# A helical minibinder against a DUF7689 domain

The target was a DUF7689 domain-containing protein from an unclassified Okeania, possibly a single domain of the full protein.

Target sequence: MCGIRETFPGLSSDNYQLTSEPTTKYNGLAWAIGEQEKDRWWSPDPFGSYYWPHPVLREETLEAYTEVFQLYGYSRCPGNDEGFESGFEKVAIYCTEGKVLHTARQLSDGKWTSKLGKGQDISHKTLASLEGKSFGTVYRVLRRPKKSKNLL

Starting binder, 76 residues: HLTAYERRKQRLPRPIGKLVREFEKKKAKSSEKEIRKDLKDFLDDFRGGDFLDGDRAEALDVVRALLAAYRAFKAQ

Co-folded model of the target and the binder:
């Protein structure tokens, strides 16, 4: 069944791979930040049931998500450059009408990984291949220096 | 004919439309604590499974709107 390509029409047989890392311990934002080892979900929910770092406002906006990443050392890539840059790690924020719908994390080979819920992860060659109704469009690419200990 | 996105929504114990109708019926007789619990329970149905971050963002949008509507209703 090819439900993933129905959901993401930019995917083709040669631009993504399913990965085998299912988990319910953390969500895509937690993974993108690099905080997956703390086993918690990140969400700006209005009840405080999920983790959201102070002092960022609890809202789903591009501005709030950008501030979260900035607290964790990220800054904007000039021109939203998606290319691999040695010595940096990158993330991308997908939005529709100012509302964040997804975050992706760049792999060491320059491809991207995305969590599609608790069970299904993919690696994908381009950010554009996941654009559409479900995730919106890429609005911001951010980068931060890699820690030298993690450069392998 | 439903998209994969719409099919995921149909698997909720309570579709968004039903949540809104129940909210309208009970807001006059319910405390904010009761409303917040119901809305929180609804959000918890979006954890994991087939739901994407965008599905949860939509659910958050609805929940925020209903909580704001409740507070406005009670402030009259």
């Amino acid at each position: 069944m090819c439900g993933i390509r129905e959901t993401f029409p930019g995917l083709s047989s040669d631009n993504y791979q399913l990965t085998s890392e299912p988990t319910t311990k953390y969500n895509g934002l937690a993974w993108a930040i690099g905080e997956q080892e703390k086993d918690r979900w990140w969400s700006p929910d209005p009840f405080g049931s999920y983790y959201w770092p102070h002092p960022v406002l609890r809202e789903e906006t591009l501005e709030a998500y950008t501030e979260v990443f900035q607290l964790y050392g990220y800054s904007r890539c000039p021109g939203n450059d998606e290319g691999f840059e040695s010595g940096f790690e990158k993330v991308a924020i997908y939005c529709t009408e100012g509302k964040v719908l997804h975050t992706a994390r760049q792999l060491s080979d320059g491809k991207w990984t995305s969590k599609l819920g608790k069970g299904q992860d993919i690696s994908h060659k381009t950010l554009a291949s996941l654009e559409g109704k479900s995730f919106g469009t890429v609005y911001r690419v951010l980068r931060r220096p890699k820690k030298s200990k993690n450069l392998l | 004919h439903l998209t994969a996105y719409e099919r995921r929504k149909q698997r909720l114990p309570r579709p968004i439309g039903k949540l809104v109708r129940e909210f309208e019926k009970k807001k006059a007789k319910s405390s904010e604590k009761e409303i917040r619990k119901d809305l929180k329970d609804f959000l918890d149905d979006f954890r994991g499974g087939d739901f994407l971050d965008g599905d949860r963002a939509e659910a958050l949008d609805v929940v925020r709107a209903l909580l704001a509507a409740y507070r406005a209703f009670k402030a009259q």

All structures and outcomes described here were predicted by computation, and none was tested in the laboratory.

The starting design met the target mainly through its second and third helices. Binder R36, L39, K40, L43 and V63 surrounded target F47, while binder D44 and R47 met target Y50. Binder L52, in the connecting loop, lay against target F8, L116 and F135. Helix 3 ran past target L101, W41 and P44 to P46, and formed salt bridges with target K99 and E60.

Each mutant was made from the best design so far, called the reference, and compared with it. Mutations always refer to the binder.

## R56W

Binder R56, in helix 3, rested against target W41. R56W probably left the binder holding the target more tightly, and the mutant became the reference. The tryptophan kept that contact, added packing against target S43 and Y50, and hydrogen-bonded to S43. A broad, rigid indole with its own hydrogen-bond donor seemed to suit this aromatic patch better than a flexible, charged chain.

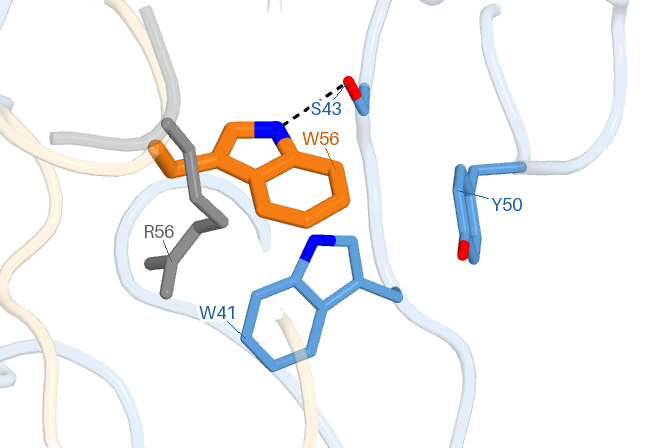
R56W beside target W41, S43 and Y50, with the old side chain gray, the new one orange and target residues blue. Each close-up shows one of several predicted models, with close polar atoms joined by dashes; the text follows the consensus of the predictions, so the two can differ.

## R47H and L60K

Binder R47, in helix 2, lay on target W41 and Y50, and binder L60, in helix 3, on target D45 and E60. With R47H and L60K in place, the binder appeared to match the reference, which was retained. The histidine kept both aromatic neighbors and hydrogen-bonded to Y50. The lysine formed a salt bridge with target E60 and a hydrogen bond to target S43. These gains may have been offset elsewhere, since binder L52 left target L116.

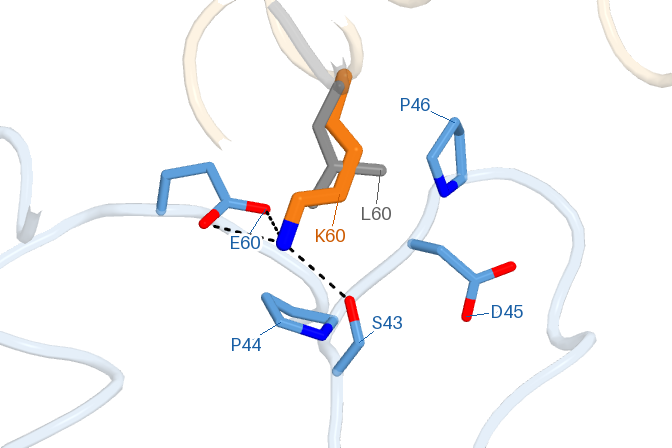
L60K with target S43, P44, D45, P46 and E60.

## R47I and E58D

Binder R47 covered target W41 and Y50, whereas binder E58, in helix 3, only grazed target K99. With R47I and E58D, the predicted hold on the target loosened sharply, and the pair was discarded. No reliable bound arrangement emerged. A short, branched isoleucine may have failed to span the aromatic rings, although the aspartate could also have contributed.

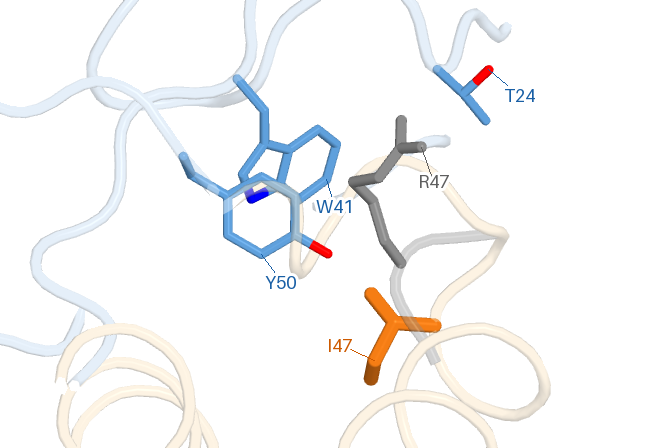
R47I laid onto the earlier design's pose, near target T24, W41 and Y50.

## R47G and L60Y

This mutant altered binder R47, on target W41 and Y50, and binder L60, on target D45 and E60. Given R47G and L60Y, the model expected greatly diminished binding, so the reference stood. The binder could not be placed with confidence. Glycine removed a side chain and tends to destabilize helices, while tyrosine added bulk, and either might have been responsible.

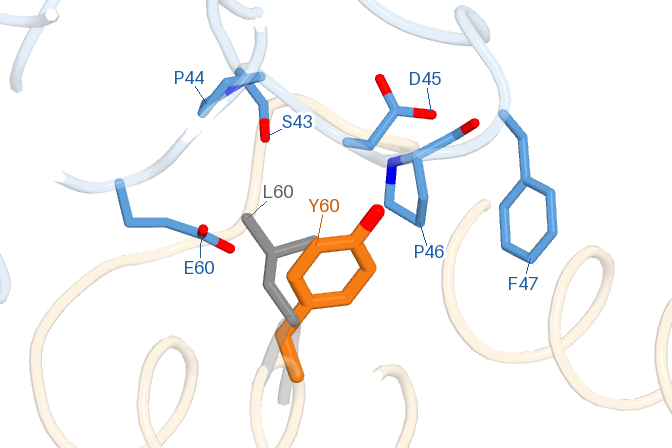
L60Y superimposed on the earlier design's pose, with target S43, P44, D45, P46, F47 and E60.

## L52W and L67F

Binder L52, in the loop, touched target F8 and L116, and binder L67, in helix 3, touched target F47. Once L52W and L67F were introduced, the modelled interaction weakened greatly, and neither was kept. The binding mode became uncertain. Both mutations preserved hydrophobic character but enlarged the side chain, suggesting that at least one site lacked room.

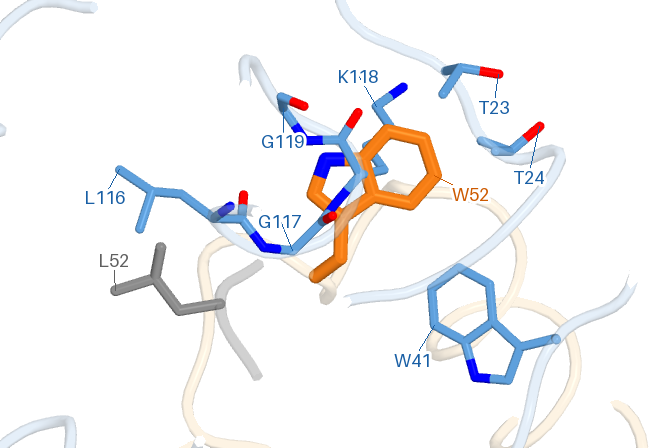
L52W laid onto the earlier design's pose, with target T23, T24, W41 and L116 to G119.

## P13A and G49Q

Binder P13, in helix 1, had no stable target contact, and binder G49, in the loop, brushed target K118. Together, P13A and G49Q probably tightened binding, and this mutant became the reference.

Neither new residue gained a contact. Instead, binder A4 settled against target E6 and binder Y5 against target K133 and S134, while a few contacts elsewhere lapsed, including the salt bridge from binder R64 to target E60. Removing proline may have let helix 1 reposition, or replacing glycine may have steadied the loop.

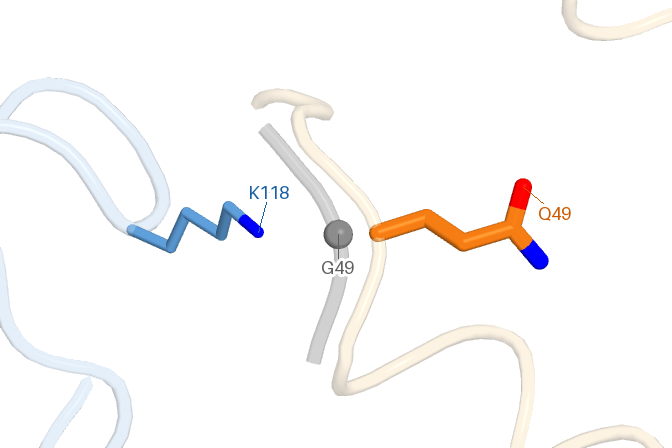
G49Q beside target K118.

## Y5F and Q49G

Binder Y5, in helix 1, now lay on target K133 and S134, while binder Q49 skimmed target K118. With Y5F and Q49G in place, the binder appeared to underperform the reference and was set aside. Both positions kept their contacts. However, binder R8 lost its hydrogen bond to target S134, and binder D53 traded the backbone of target G28 and L29 for target H102. Either the missing hydroxyl or a looser loop could have shifted the fit.

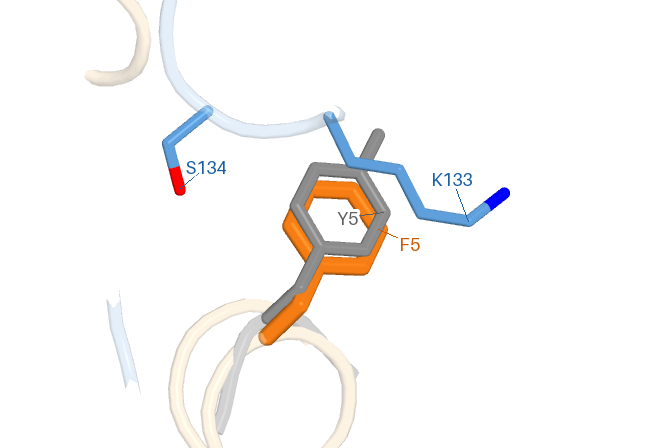
Y5F with target K133 and S134.

## R8M and R64T

Binder R8, in helix 1, hydrogen-bonded to target S134. Binder R64, in helix 3, bonded to the backbone of target P44 and R58 and lay against target P46. With R8M and R64T, the computed hold loosened markedly, and both arginines were retained. Methionine made no lasting contact, threonine scarcely reached P46, and binder D53 again left target G28 and L29. The loss of long hydrogen-bond donors at separate sites was the likely cost.

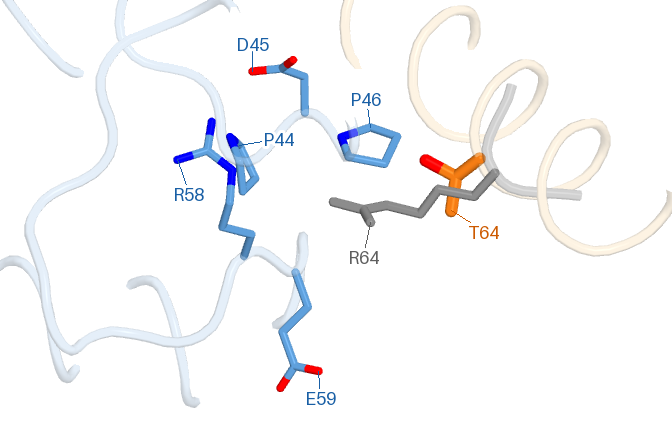
R64T with target P44, D45, P46, R58 and E59.

## L52F and E58S

Binder L52 sat against target L116 and F135, while binder E58 had no consistent partner. Given L52F and E58S, the model expected far poorer binding, and the reference was unchanged. No dependable complex was found. As with tryptophan, an aromatic ring may have crowded the leucine's site, but neither substitution at 52 was tested alone.

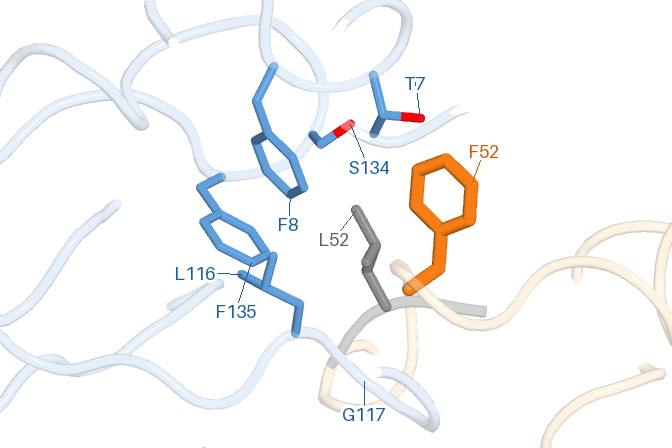
L52F placed on the earlier design's pose, with target T7, F8, L116, G117, S134 and F135.

## Y5D

Binder Y5 packed against target K133 and S134. Once Y5D was introduced, the predicted interaction weakened, so tyrosine stayed. Aspartate touched only K133 and formed no salt bridge with it. An opposite charge apparently could not replace the surface covered by the ring.

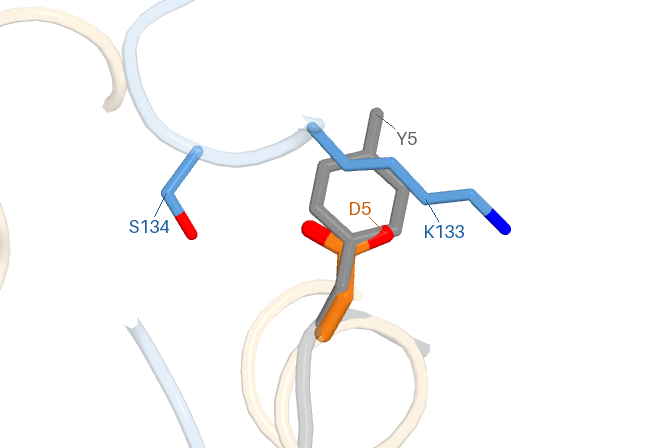
Y5D with target K133 and S134.

## R36Q and D44E

In helix 2, binder R36 lay against target F47, and binder D44 made only marginal contact with target Y50. R36Q with D44E probably left the binder gripping more tightly, and both were carried forward into a new reference. Glutamine preserved the F47 contact, glutamate hydrogen-bonded to Y50 through both side chain and backbone, and binder L67 packed against F47. The extra reach of glutamate offered a plausible explanation, though its effect was not isolated.

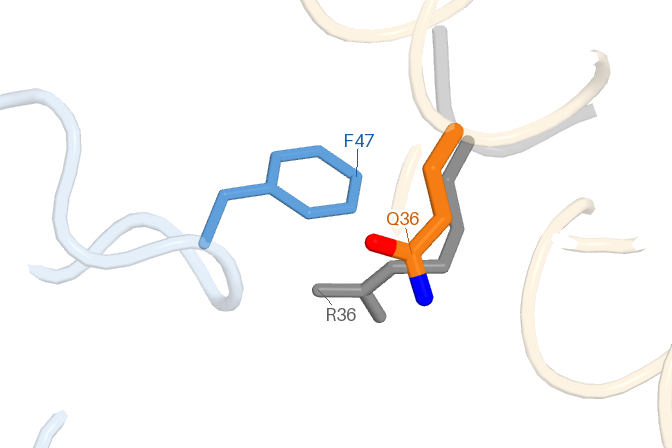
R36Q beside target F47.

## W56R

Binder W56 covered target W41, S43 and Y50 and hydrogen-bonded to S43. With W56R in place, the binder appeared to fall far short of the reference, and tryptophan was kept. Arginine reached only W41, and binder D53 lost its bonds to target G28 and L29. This reversal supported the idea that the indole anchored the start of helix 3.

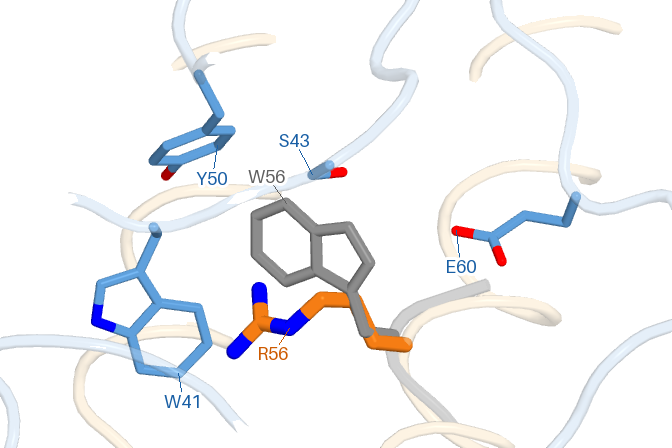
W56R with target W41, S43, Y50 and E60.

## R8K

Binder R8 donated a hydrogen bond to target S134. With R8K, the modelled hold loosened, and the mutation was dropped. Lysine found no stable partner, and binder D53 switched from target G28 and L29 to target H102. Since the charge was conserved, the reach and hydrogen-bonding geometry of arginine probably made the difference.

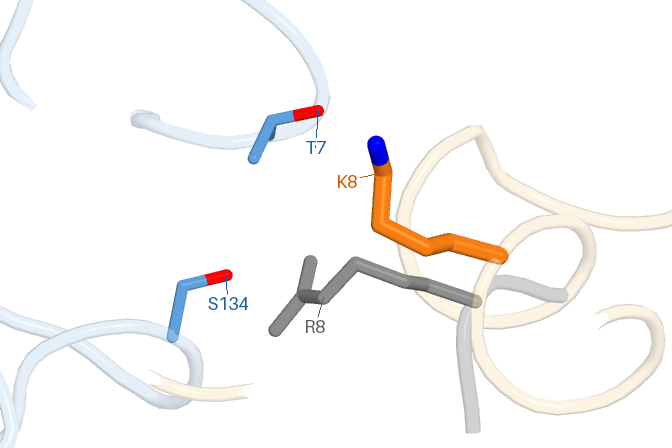
R8K near target T7 and S134.

## Y5T and L67I

Binder Y5 rested on target K133 and S134, and binder L67 on target P46 and F47. Given Y5T and L67I, the model expected diminished binding, and neither was adopted. Isoleucine kept both of leucine's partners, but threonine left K133 and S134 and merely grazed target E6. That pointed toward position 5, consistent with Y5D, without excluding a cost from isoleucine.

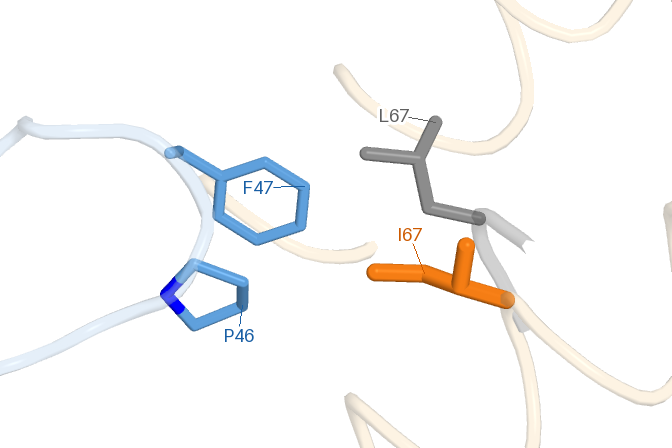
L67I against target P46 and F47.

## L60I

Binder L60 packed against target P44, D45 and E60. Once L60I was introduced, the predicted interaction persisted essentially unaltered, and the reference remained. Isoleucine lost P44 but kept the other neighbors, while binder A57 came against target E60. The site seemed tolerant of a differently branched side chain of equal size.

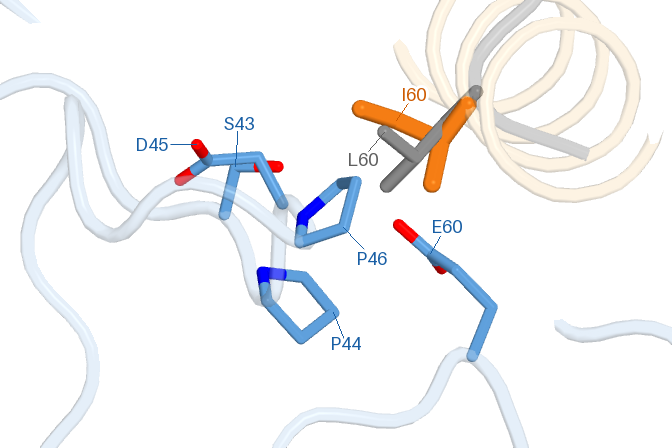
L60I with target S43, P44, D45, P46 and E60.

## R47V and Q49D

Binder R47 lay across target W41 and Y50 and hydrogen-bonded to the backbone of target T24, while binder Q49 lightly touched target K118. R47V with Q49D probably left binding much weaker, and the pair was rejected. The model gave no trustworthy placement. Valine, like isoleucine and glycine, lacked the flat, polar group shared by arginine and histidine, a suggestive pattern even though each came with a second mutation.

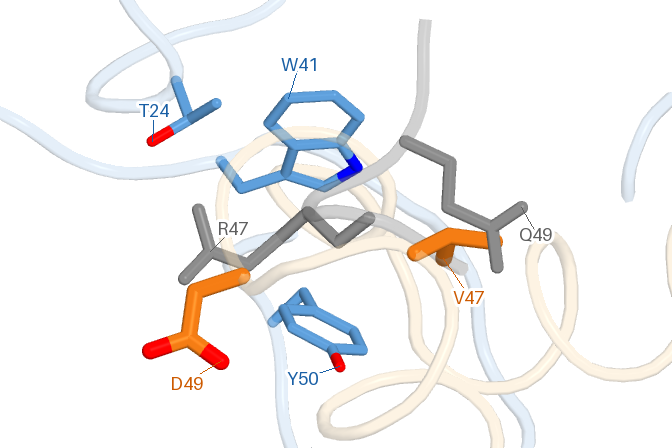
R47V and Q49D overlaid on the earlier design's pose, with target T24, W41 and Y50.

## T3H and D53L

Binder T3, near the N-terminus, brushed target E6. Binder D53, at the start of helix 3, hydrogen-bonded to the backbone of target G28 and L29. With T3H and D53L in place, the binder appeared to trail the reference and was not pursued. Histidine made no steady contact, and leucine packed against target L101 and H102. Nonpolar packing probably did not repay the loss of a carboxylate suited to accepting bonds from backbone amides.

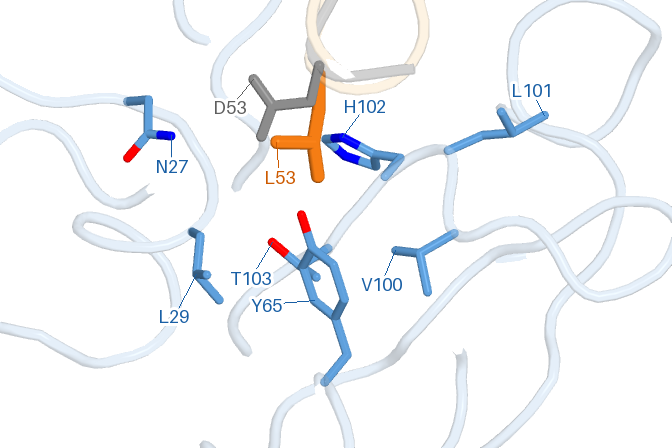
D53L with target N27, L29, Y65 and V100 to T103.

## R7Q

Binder R7, in helix 1, formed a salt bridge with target E6. With R7Q, the computed hold was about the same, and the reference was kept. Glutamine only skimmed target C2, binder A4 packed against C2, and binder G54 lost its backbone bond to target L101. The salt bridge seemed dispensable, perhaps because water competed for both charges.

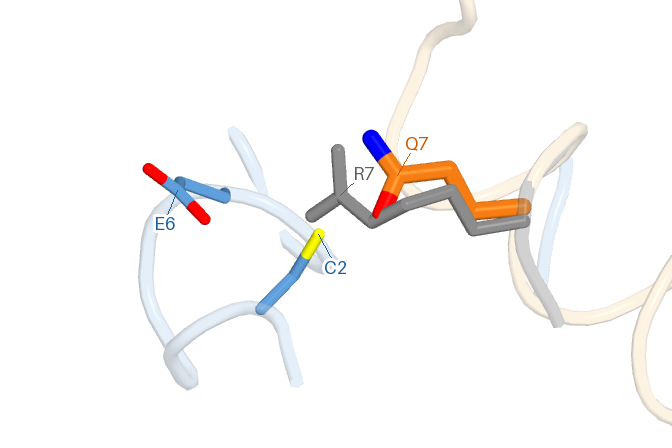
R7Q near target C2 and E6.

## R8A and E58T

Binder R8 bonded to target S134, and binder E58 just reached target K99. Given R8A and E58T, the model expected reduced binding, so neither was retained. Both new residues lacked stable contacts. Binder R64 regained its salt bridge with target E60, but binder D53 left target G28 and L29. As with lysine and methionine at position 8, losing the S134 bond may have unsettled the wider interface.

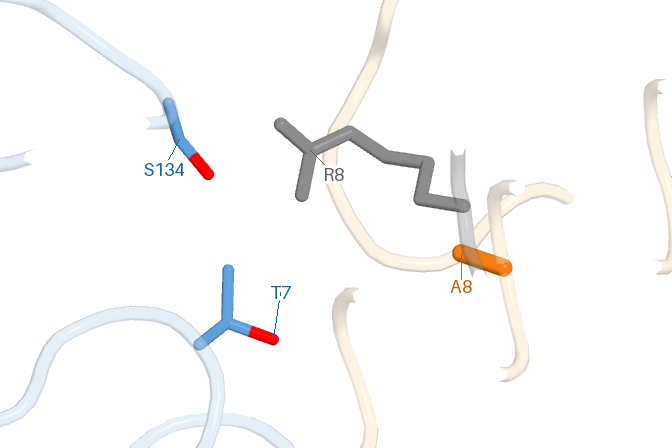
R8A near target T7 and S134.

## The final design

The best design was the reference established by R36Q and D44E, which also carried R56W, P13A and G49Q. It was predicted to bind far better than the starting design, with a confidently modelled interface.

Final sequence: HLTAYERRKQRLARPIGKLVREFEKKKAKSSEKEIQKDLKDFLEDFRGQDFLDGDWAEALDVVRALLAAYRAFKAQ

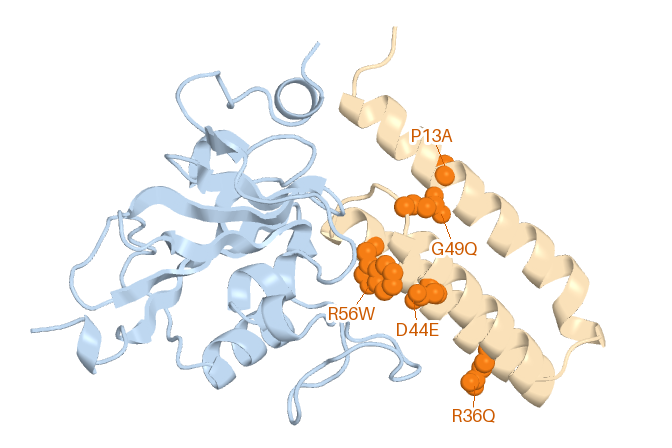
The final complex, with the target pale blue, the binder pale orange and side chains that differ from the start shown as orange spheres.

## What the predictions favored

The predictions favored broad, flat side chains over target W41 and Y50. Tryptophan at binder position 56 had the clearest support, having been tested alone in both directions. Arginine, or possibly histidine, suited binder position 47, with glutamate at 44 reaching target Y50. Binder Q36, L39, K40, L43, V63 and L67 enclosed target F47, and binder L52 fitted against target L116 and F135.

Around this core, the model favored hydrogen bonds to the target backbone from binder D53 and R64. In helix 1, it preferred arginine at 8 for target S134 and tyrosine at 5 against target K133 and S134. Binder A13 and Q49 helped as a pair, apparently indirectly. Positions 7 and 60 allowed some variation, and salt bridges there brought no evident advantage.

The predictions argued against replacing binder W56 or R8, or shrinking Y5. With less certainty, because the mutations came in pairs, they also disfavored glycine or branched aliphatic residues at 47, aromatic rings at 52, leucine at 53 and a short side chain at 64.